The target is a tail assembly protein from an unclassified Sextaecvirus, possibly a single domain of it.

Target sequence: MARKKQITIKLEDAQGEVKEYKAGKIMARTTRDAMKMYSQFEQVDEKGNPVLSEVEQIDLMIELVADSIFRREDEVTYDSILDGVESDKLTDVLQECIMNAMGISEEDVKEVEEGK

Starting nanobody (VHH), numbered sequentially along the chain: QVQLVESGGGLVQPGGSLRLSCAASGSNFSGNSNGWYRQAPGKQRELVAHILSAVWTLYADSVKGRFTISRDNAKNTVYLQMNSLKPEDTAVYYCNEQPQDILLTLRGGVSPDASWGQGTQVTVSS

Backbone model:
Amino acid sequence: MARKKQITIKLEDAQGEVKEYKAGKIMARTTRDAMKMYSQFEQVDEKGNPVLSEVEQIDLMIELVADSIFRREDEVTYDSILDGVESDKLTDVLQECIMNAMGISEEDVKEVEEGK
Amino acid sequence: QVQLVESGGGLVQPGGSLRLSCAASGSNFSGNSNGWYRQAPGKQRELVAHILSAVWTLYADSVKGRFTISRDNAKNTVYLQMNSLKPEDTAVYYCNEQPQDILLTLRGGVSPDASWGQGTQVTVSS
């Protein structure tokens, strides 16, 4: 699969300066880490309610981005993401990083496979 | 047996707003994922918005910033707030409910266990 987009994240530091970081090449480990996270999101308890709270889901996404996708960037951390991304943009930033790392393009999202 | 009933469609002028509702019955609503899809005449059905999880909401690029999907678990209802409507938004809008499968949905797939409403017409025209 041809991946055309560089995976980047922009974080504002404590001085208000915006820095851009680039992820290295995405290896199978990151793909596996993402699939593991999806499996955790999908867990339900005996009553059918999600096992993970909203905060737990956000934390897993941040950890995947910081610890797997940008693992070679020591300035991209759980804390630097939480402190450096505006609150109303956090999930969009995380989703974009994860989708790009998984090779999911906007074209794939727009096209709905016919129901089976 | 899950039943989904859409409402809120209609005729509206360009730039207008509509709010679609989809009431679900017969399901464990909070443990499933919900979405809105649309189909214009002669075109394939396409994703509009999907709630993948409590924190992950997916939108088609053509509606980002204009449409908002939301879910009220207490009422077993999913909503689509449509603002700044354009003629190209004209379509039959369908709500869907399916077992949560994030990777499938991200790749544009629909679960074989998905339930669908009968659709509500949205027409954007002067």

Every structure and binding outcome here is a computational prediction, and none comes from an assay.

The first round makes one change to the binder, Q100S in CDR3, and the predicted outcome for binding is no change. The glutamine rests against target E42, and the shorter serine keeps that contact. Binder W56 also picks up target M99, without evident benefit. The starting design remains the incumbent, the best design so far.

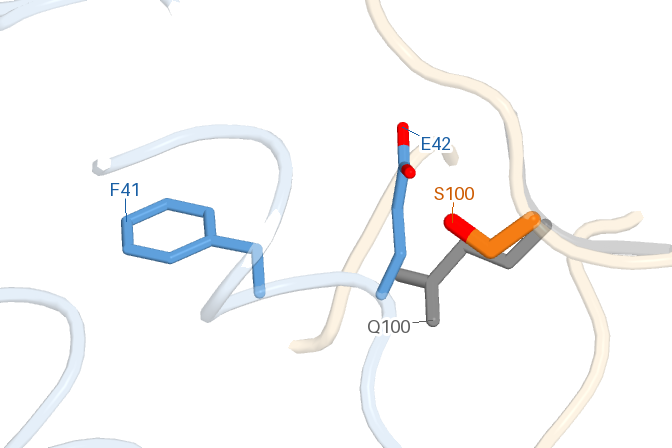
Q100S near target F41 and E42, with the old side chain in gray, the new one in orange and target residues in blue. Here and below, any dashes link polar atoms that lie close in one sampled model; the text goes by what most predictions agree on, which may be fewer bonds.

L103V/G108D, also in CDR3, is likely a setback. Valine still meets target Y38, as leucine does. The glycine, however, shares a backbone hydrogen bond with target E113, whereas aspartate only grazes target E111. A negative charge may sit poorly beside this acidic tail of the target, though either substitution could be responsible. Neither is kept.

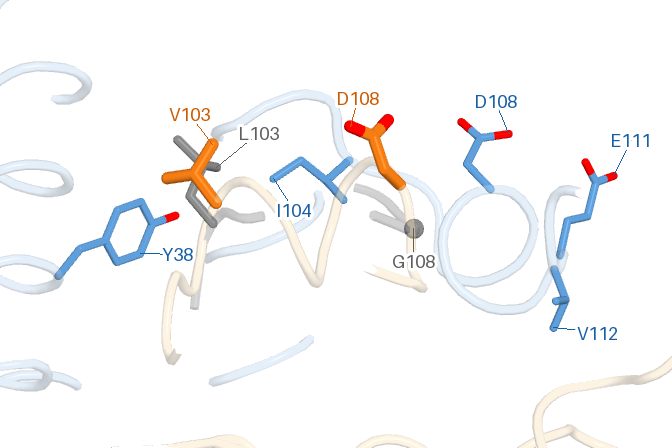
L103V/G108D with target Y38, I104, D108, E111 and V112.

The binder is next altered by L106E/R107L, and its modelled grip on the target tightens. The leucine at CDR3 position 106 lies against target Y38 and I104. Glutamate preserves both contacts, reaches target M99 and hydrogen-bonds to the tyrosine, so its carbon stem and polar tip both find a use. At 107, an arginine that only brushes target D108 gives way to a leucine nestled against target I104. The credit cannot be divided, and the pair enters the incumbent together.

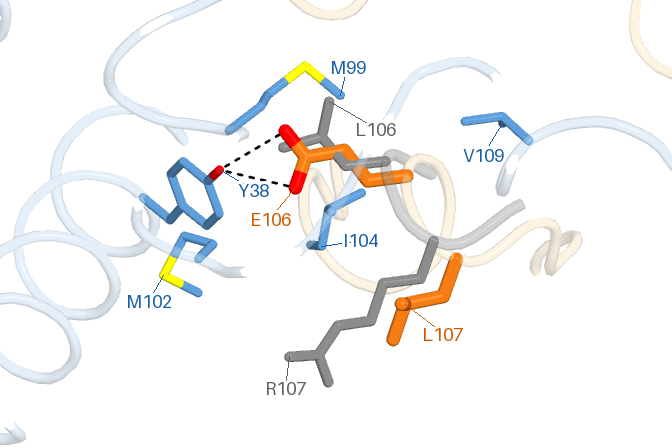
L106E/R107L with target Y38, M99, M102, I104 and V109.

For S53H/T105M/V110W, predicted binding is much lower. In CDR2, histidine retains the serine's hydrogen bond to target Q57 and adds contact with target P50. In CDR3, methionine loses the threonine's faint touch on target V109, and tryptophan loses the valine's packing against target V112. The binder shifts, breaking the salt bridge from its K64 to target E106. All three side chains are larger, so crowding is plausible, and all are discarded.

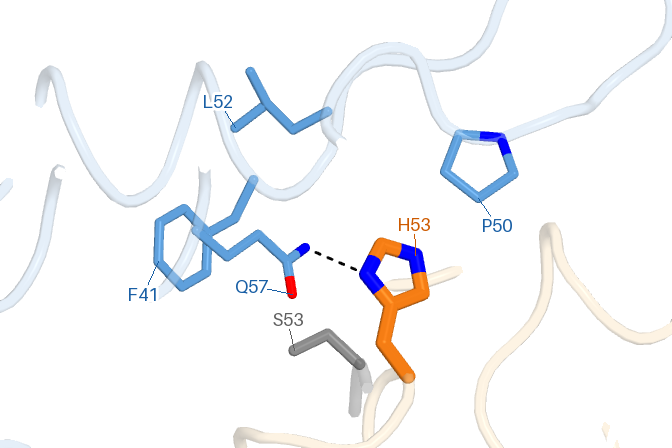
S53H with target F41, P50, L52 and Q57.

The A54L variant is set against the incumbent, and their computed binding is indistinguishable. This CDR2 alanine touches target E54. Leucine extends the contact to target P50, S53 and Q57, with a backbone hydrogen bond to Q57, while neighboring binder V55 loses target T91. A broader footprint need not mean a better design, and the incumbent stands.

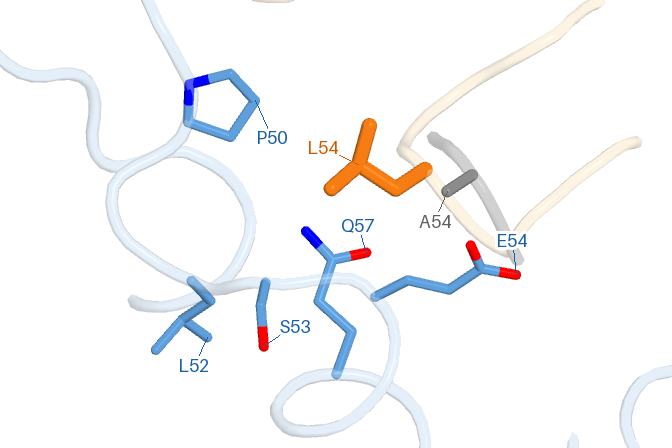
A54L with target P50, L52, S53, E54 and Q57.

Round six applies Q100S again, now alongside L106E/R107L, and the predicted outcome is a large improvement. Serine once more replaces glutamine against target E42. Elsewhere, binder W56 gains target M99 and binder D61 gains target E106, while binder L107 leaves target I104. These contacts hardly explain the size of the effect, but the smaller residue may suit the altered CDR3. A substitution that is neutral in one background can matter in another, and this one joins the incumbent.

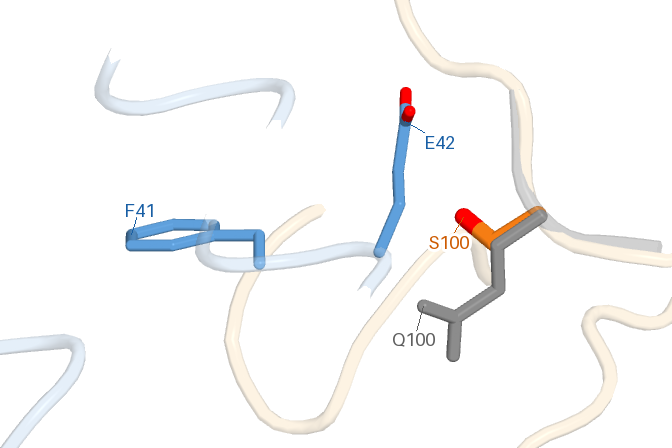
Q100S with target F41 and E42.

F29E/L58Y is likely a severe setback. CDR1 position 29 has no lasting target contact with either side chain. In CDR2, leucine sits on target M99, and tyrosine spreads onto target E106 and V109 too. Meanwhile binder Y37, L47 and W56 lose target V112, V109 and M99, respectively. The ring may displace its neighbors, or removing the phenylalanine may unsettle CDR1. The pair is dropped.

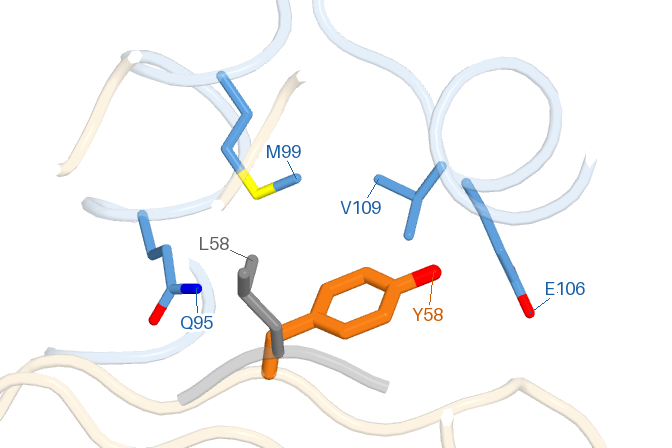
L58Y with target Q95, M99, E106 and V109.

S30H alters CDR1, and the binder's modelled grip loosens sharply. Histidine hydrogen-bonds to target N49 just as serine does and also leans on target G48, while binder W56 loses target M99. The local contacts offer no clear cause, although a ring may be too bulky so near the target's loop. Serine stays.

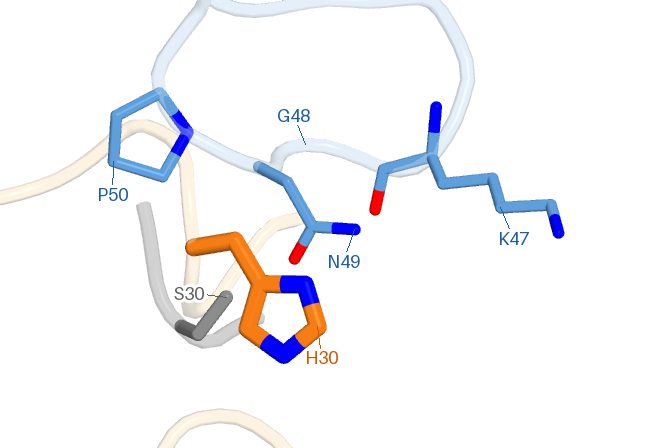
S30H with target K47, G48, N49 and P50.

For G108Y, predicted binding is far lower. The CDR3 glycine's backbone hydrogen bond to target E113 disappears, and tyrosine finds no stable partner. The binder moves, and its I102 comes off target F41. Aspartate loses the same bond in round two, which suggests that the loop depends on glycine's small size or backbone freedom. The incumbent keeps it.

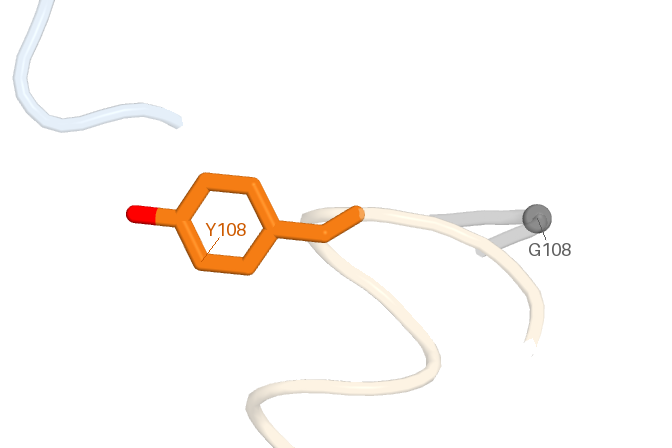
G108Y with the two binders superimposed and no target residue near enough to draw.

Against the incumbent, T57A/Y59T/L103Y is computed to be far inferior. Beforehand, binder T57 in CDR2 makes a backbone hydrogen bond to target Q95, binder Y59 skims target E106, and binder L103 rests on target Y38. The variant cannot be placed on the target with confidence, so its contacts are unknown and no single substitution can be blamed. None is carried forward.

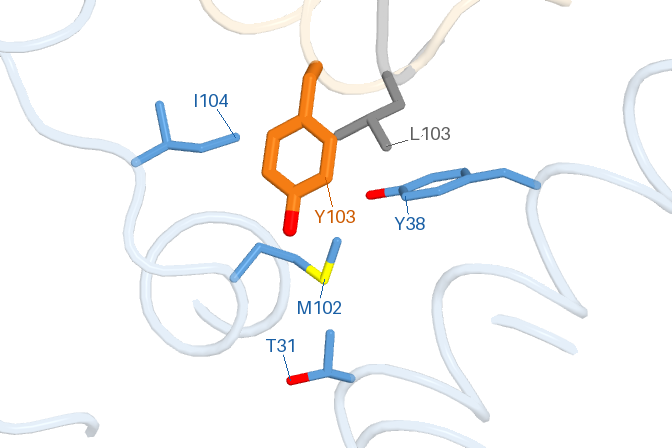
L103Y with target T31, Y38, M102 and I104.

The next change is S100P, and the predicted outcome is essentially no difference. Proline takes over the serine's contact with target E42. Binder L107 regains target I104 and binder W56 gives up target M99, among other exchanges. Since proline has no hydroxyl, the advantage of serine over glutamine probably owes more to compactness than to hydrogen bonding. The incumbent retains serine.

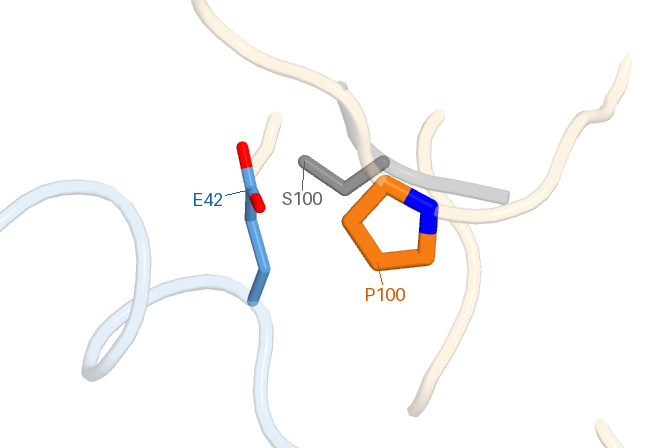
S100P with target E42.

L107D is likely a major setback. The leucine lightly touches target D108 and V109, whereas aspartate grazes only D108. The binder settles in a different position, with its W56 losing target F41 and its I102 losing target Y38. Repulsion between the two aspartates is a reasonable inference, as is a poor match with the hydrophobic surface nearby. Leucine remains.

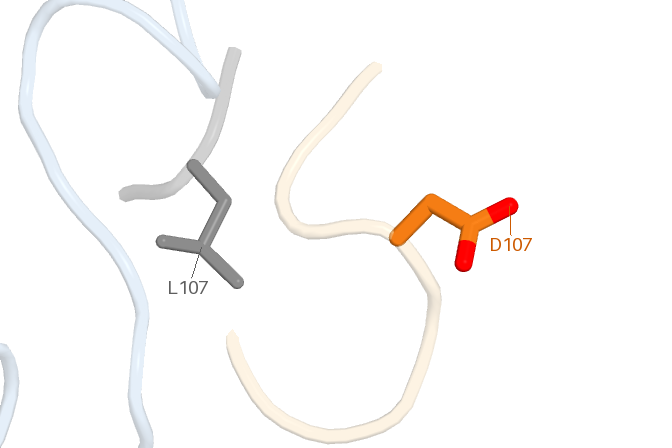
L107D with the two binders superimposed and no target residue near enough to draw.

CDR3 is altered by D101Q/L104V, and the modelled grip becomes much weaker. Binder D101 lies near the similarly charged target E42, so a neutral glutamine might seem helpful, and binder L104 has no persistent target contact. Yet the variant yields no reliable binding arrangement. The original contacts do not explain this, though either residue could be supporting the loop's shape. Both substitutions are rejected.

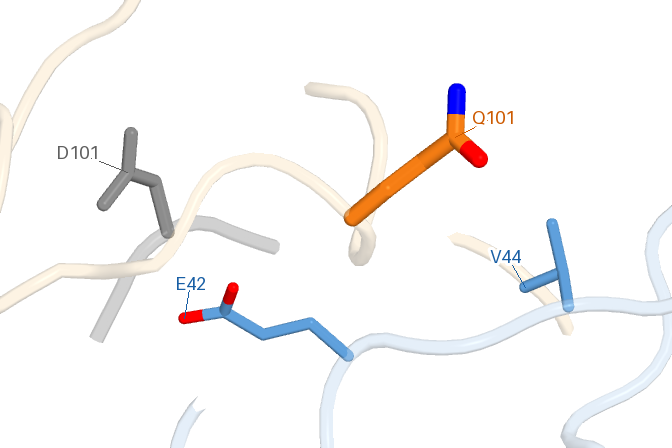
D101Q, overlaid on the incumbent's pose, with target E42 and V44.

For G31A, computed binding is much lower. This CDR1 glycine forms a hydrogen bond with target G48, backbone to backbone. Alanine merely presses against G48, and binder V55 loses target E54. Even a methyl group appears enough to spoil the close approach of the two loops, so glycine stays.

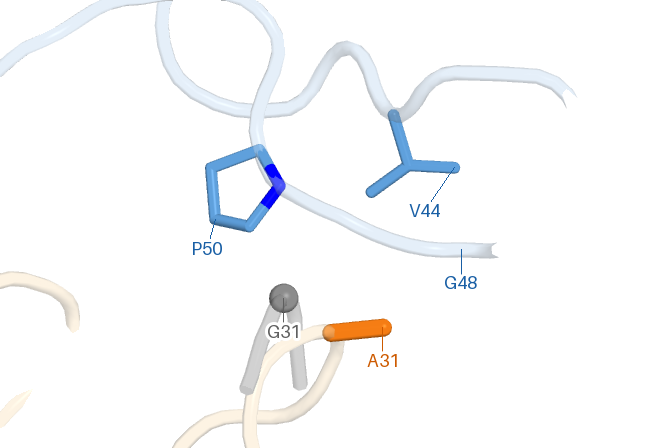
G31A with target V44, G48 and P50.

The N34H/A54L/P99K variant is compared with the incumbent, and its predicted binding is superior. Leucine again expands the alanine's contact with target E54 to take in target P50, S53 and Q57, including the backbone hydrogen bond. Binder positions 34 in CDR1 and 99 in CDR3 have no steady target partner before or after. Binder S30 gains a hydrogen bond to the backbone of target G48, and binder L107 returns to target I104. A54L alone is neutral in round five, so the gain may reflect the newer background or indirect effects of its companions. All three enter the incumbent.

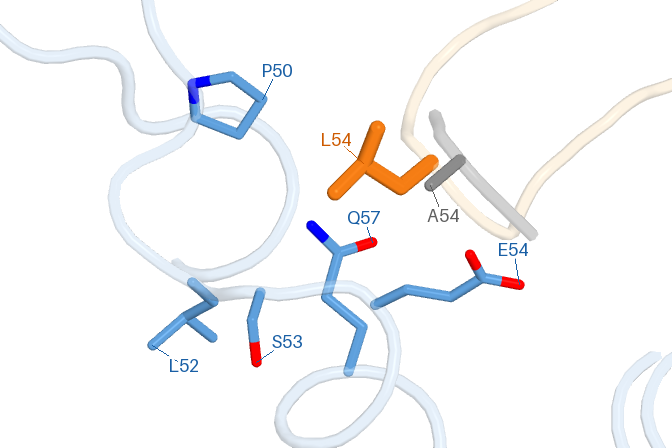
A54L with target P50, L52, S53, E54 and Q57.

A triple change, S100R/E106A/L107R, is made to CDR3, and the predicted outcome is a steep decline. The arginines keep the existing contacts, 100 with target E42 and 107 with target I104. Alanine at 106 forfeits the glutamate's hydrogen bond and packing with target Y38, and only brushes target M99, I104 and V109. The salt bridge from binder R45 to target E114 also goes. Losing the glutamate is a plausible cause, but the bulky arginines may contribute. The incumbent is unchanged.

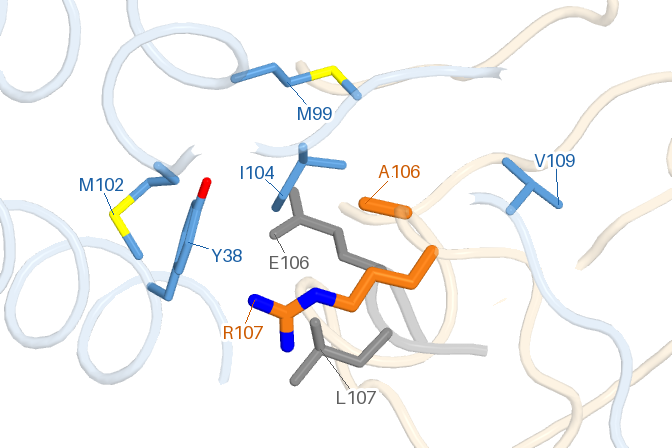
E106A/L107R with target Y38, M99, M102, I104 and V109.

S100P/L103P is likely a setback. Proline at 100 still meets target E42, and proline at 103 keeps the leucine's contact with target Y38 while adding target M35. However, binder L107 loses target I104, and the salt bridge from binder R45 to target E114 breaks. S100P alone is neutral in round eleven, so suspicion falls on L103P or on the stiffness of two prolines in one loop. Neither is kept.

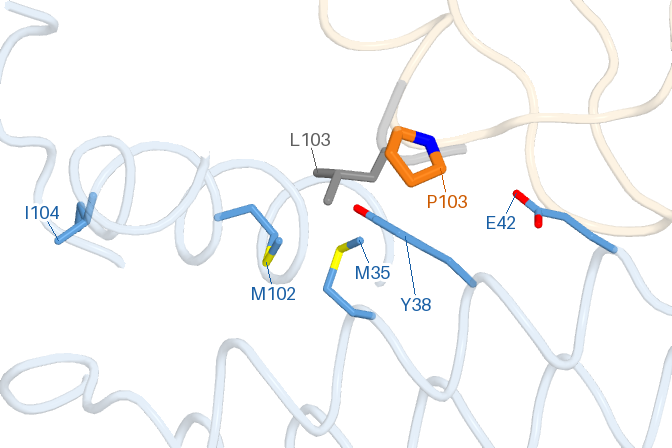
L103P with target M35, Y38, E42, M102 and I104.

The best design overall is the incumbent from round fifteen, carrying N34H/A54L/P99K/Q100S/L106E/R107L. It is predicted to bind far better than the starting nanobody, with a confidently modelled interface.

Final sequence: QVQLVESGGGLVQPGGSLRLSCAASGSNFSGNSHGWYRQAPGKQRELVAHILSLVWTLYADSVKGRFTISRDNAKNTVYLQMNSLKPEDTAVYYCNEQKSDILLTELGGVSPDASWGQGTQVTVSS

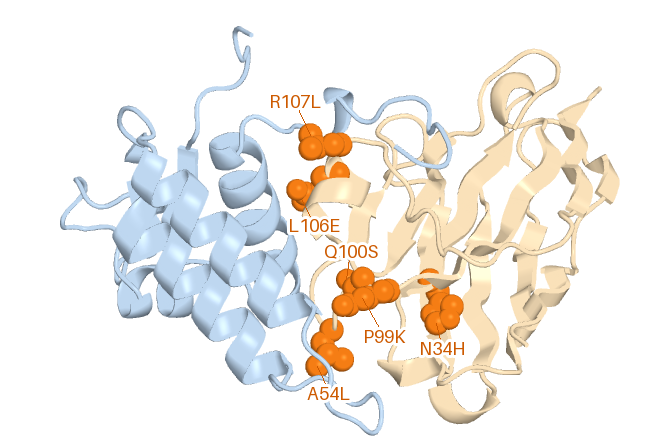
The final complex, with the target in pale blue, the binder in pale orange and side chains that differ from the start as orange spheres.

The predictions favor a binder that covers the target's helical face with hydrophobic side chains. Binder W56 lies across target M37, Y38, F41, M61, Q95, I98 and M99, flanked by binder V55 and L58, while binder I102 and L103 gather around target Y38. Of these, V55, W56 and I102 are never varied, so their importance is inferred from contacts alone. In CDR3, the favored combination is a compact residue at 100, a glutamate at 106 that both packs against and hydrogen-bonds to target Y38, and a leucine at 107 beside target I104. Leucine also fits at binder position 54, though it shows no benefit alone.

Around that core, the models prefer small residues that let the chains approach closely: binder S30 and G31 against the target loop at G48, and glycine at binder position 108. The framework adds salt bridges, from binder R45 to target E114 and from binder K64 to target E106. The predictions argue against added bulk at binder positions 30, 31 and 108, and against aspartate at 107 near the target's acidic tail. Larger residues at binder positions 53, 58 and 110, and any replacement of L103, also merit caution, although those substitutions fare poorly in combinations and are never tried alone.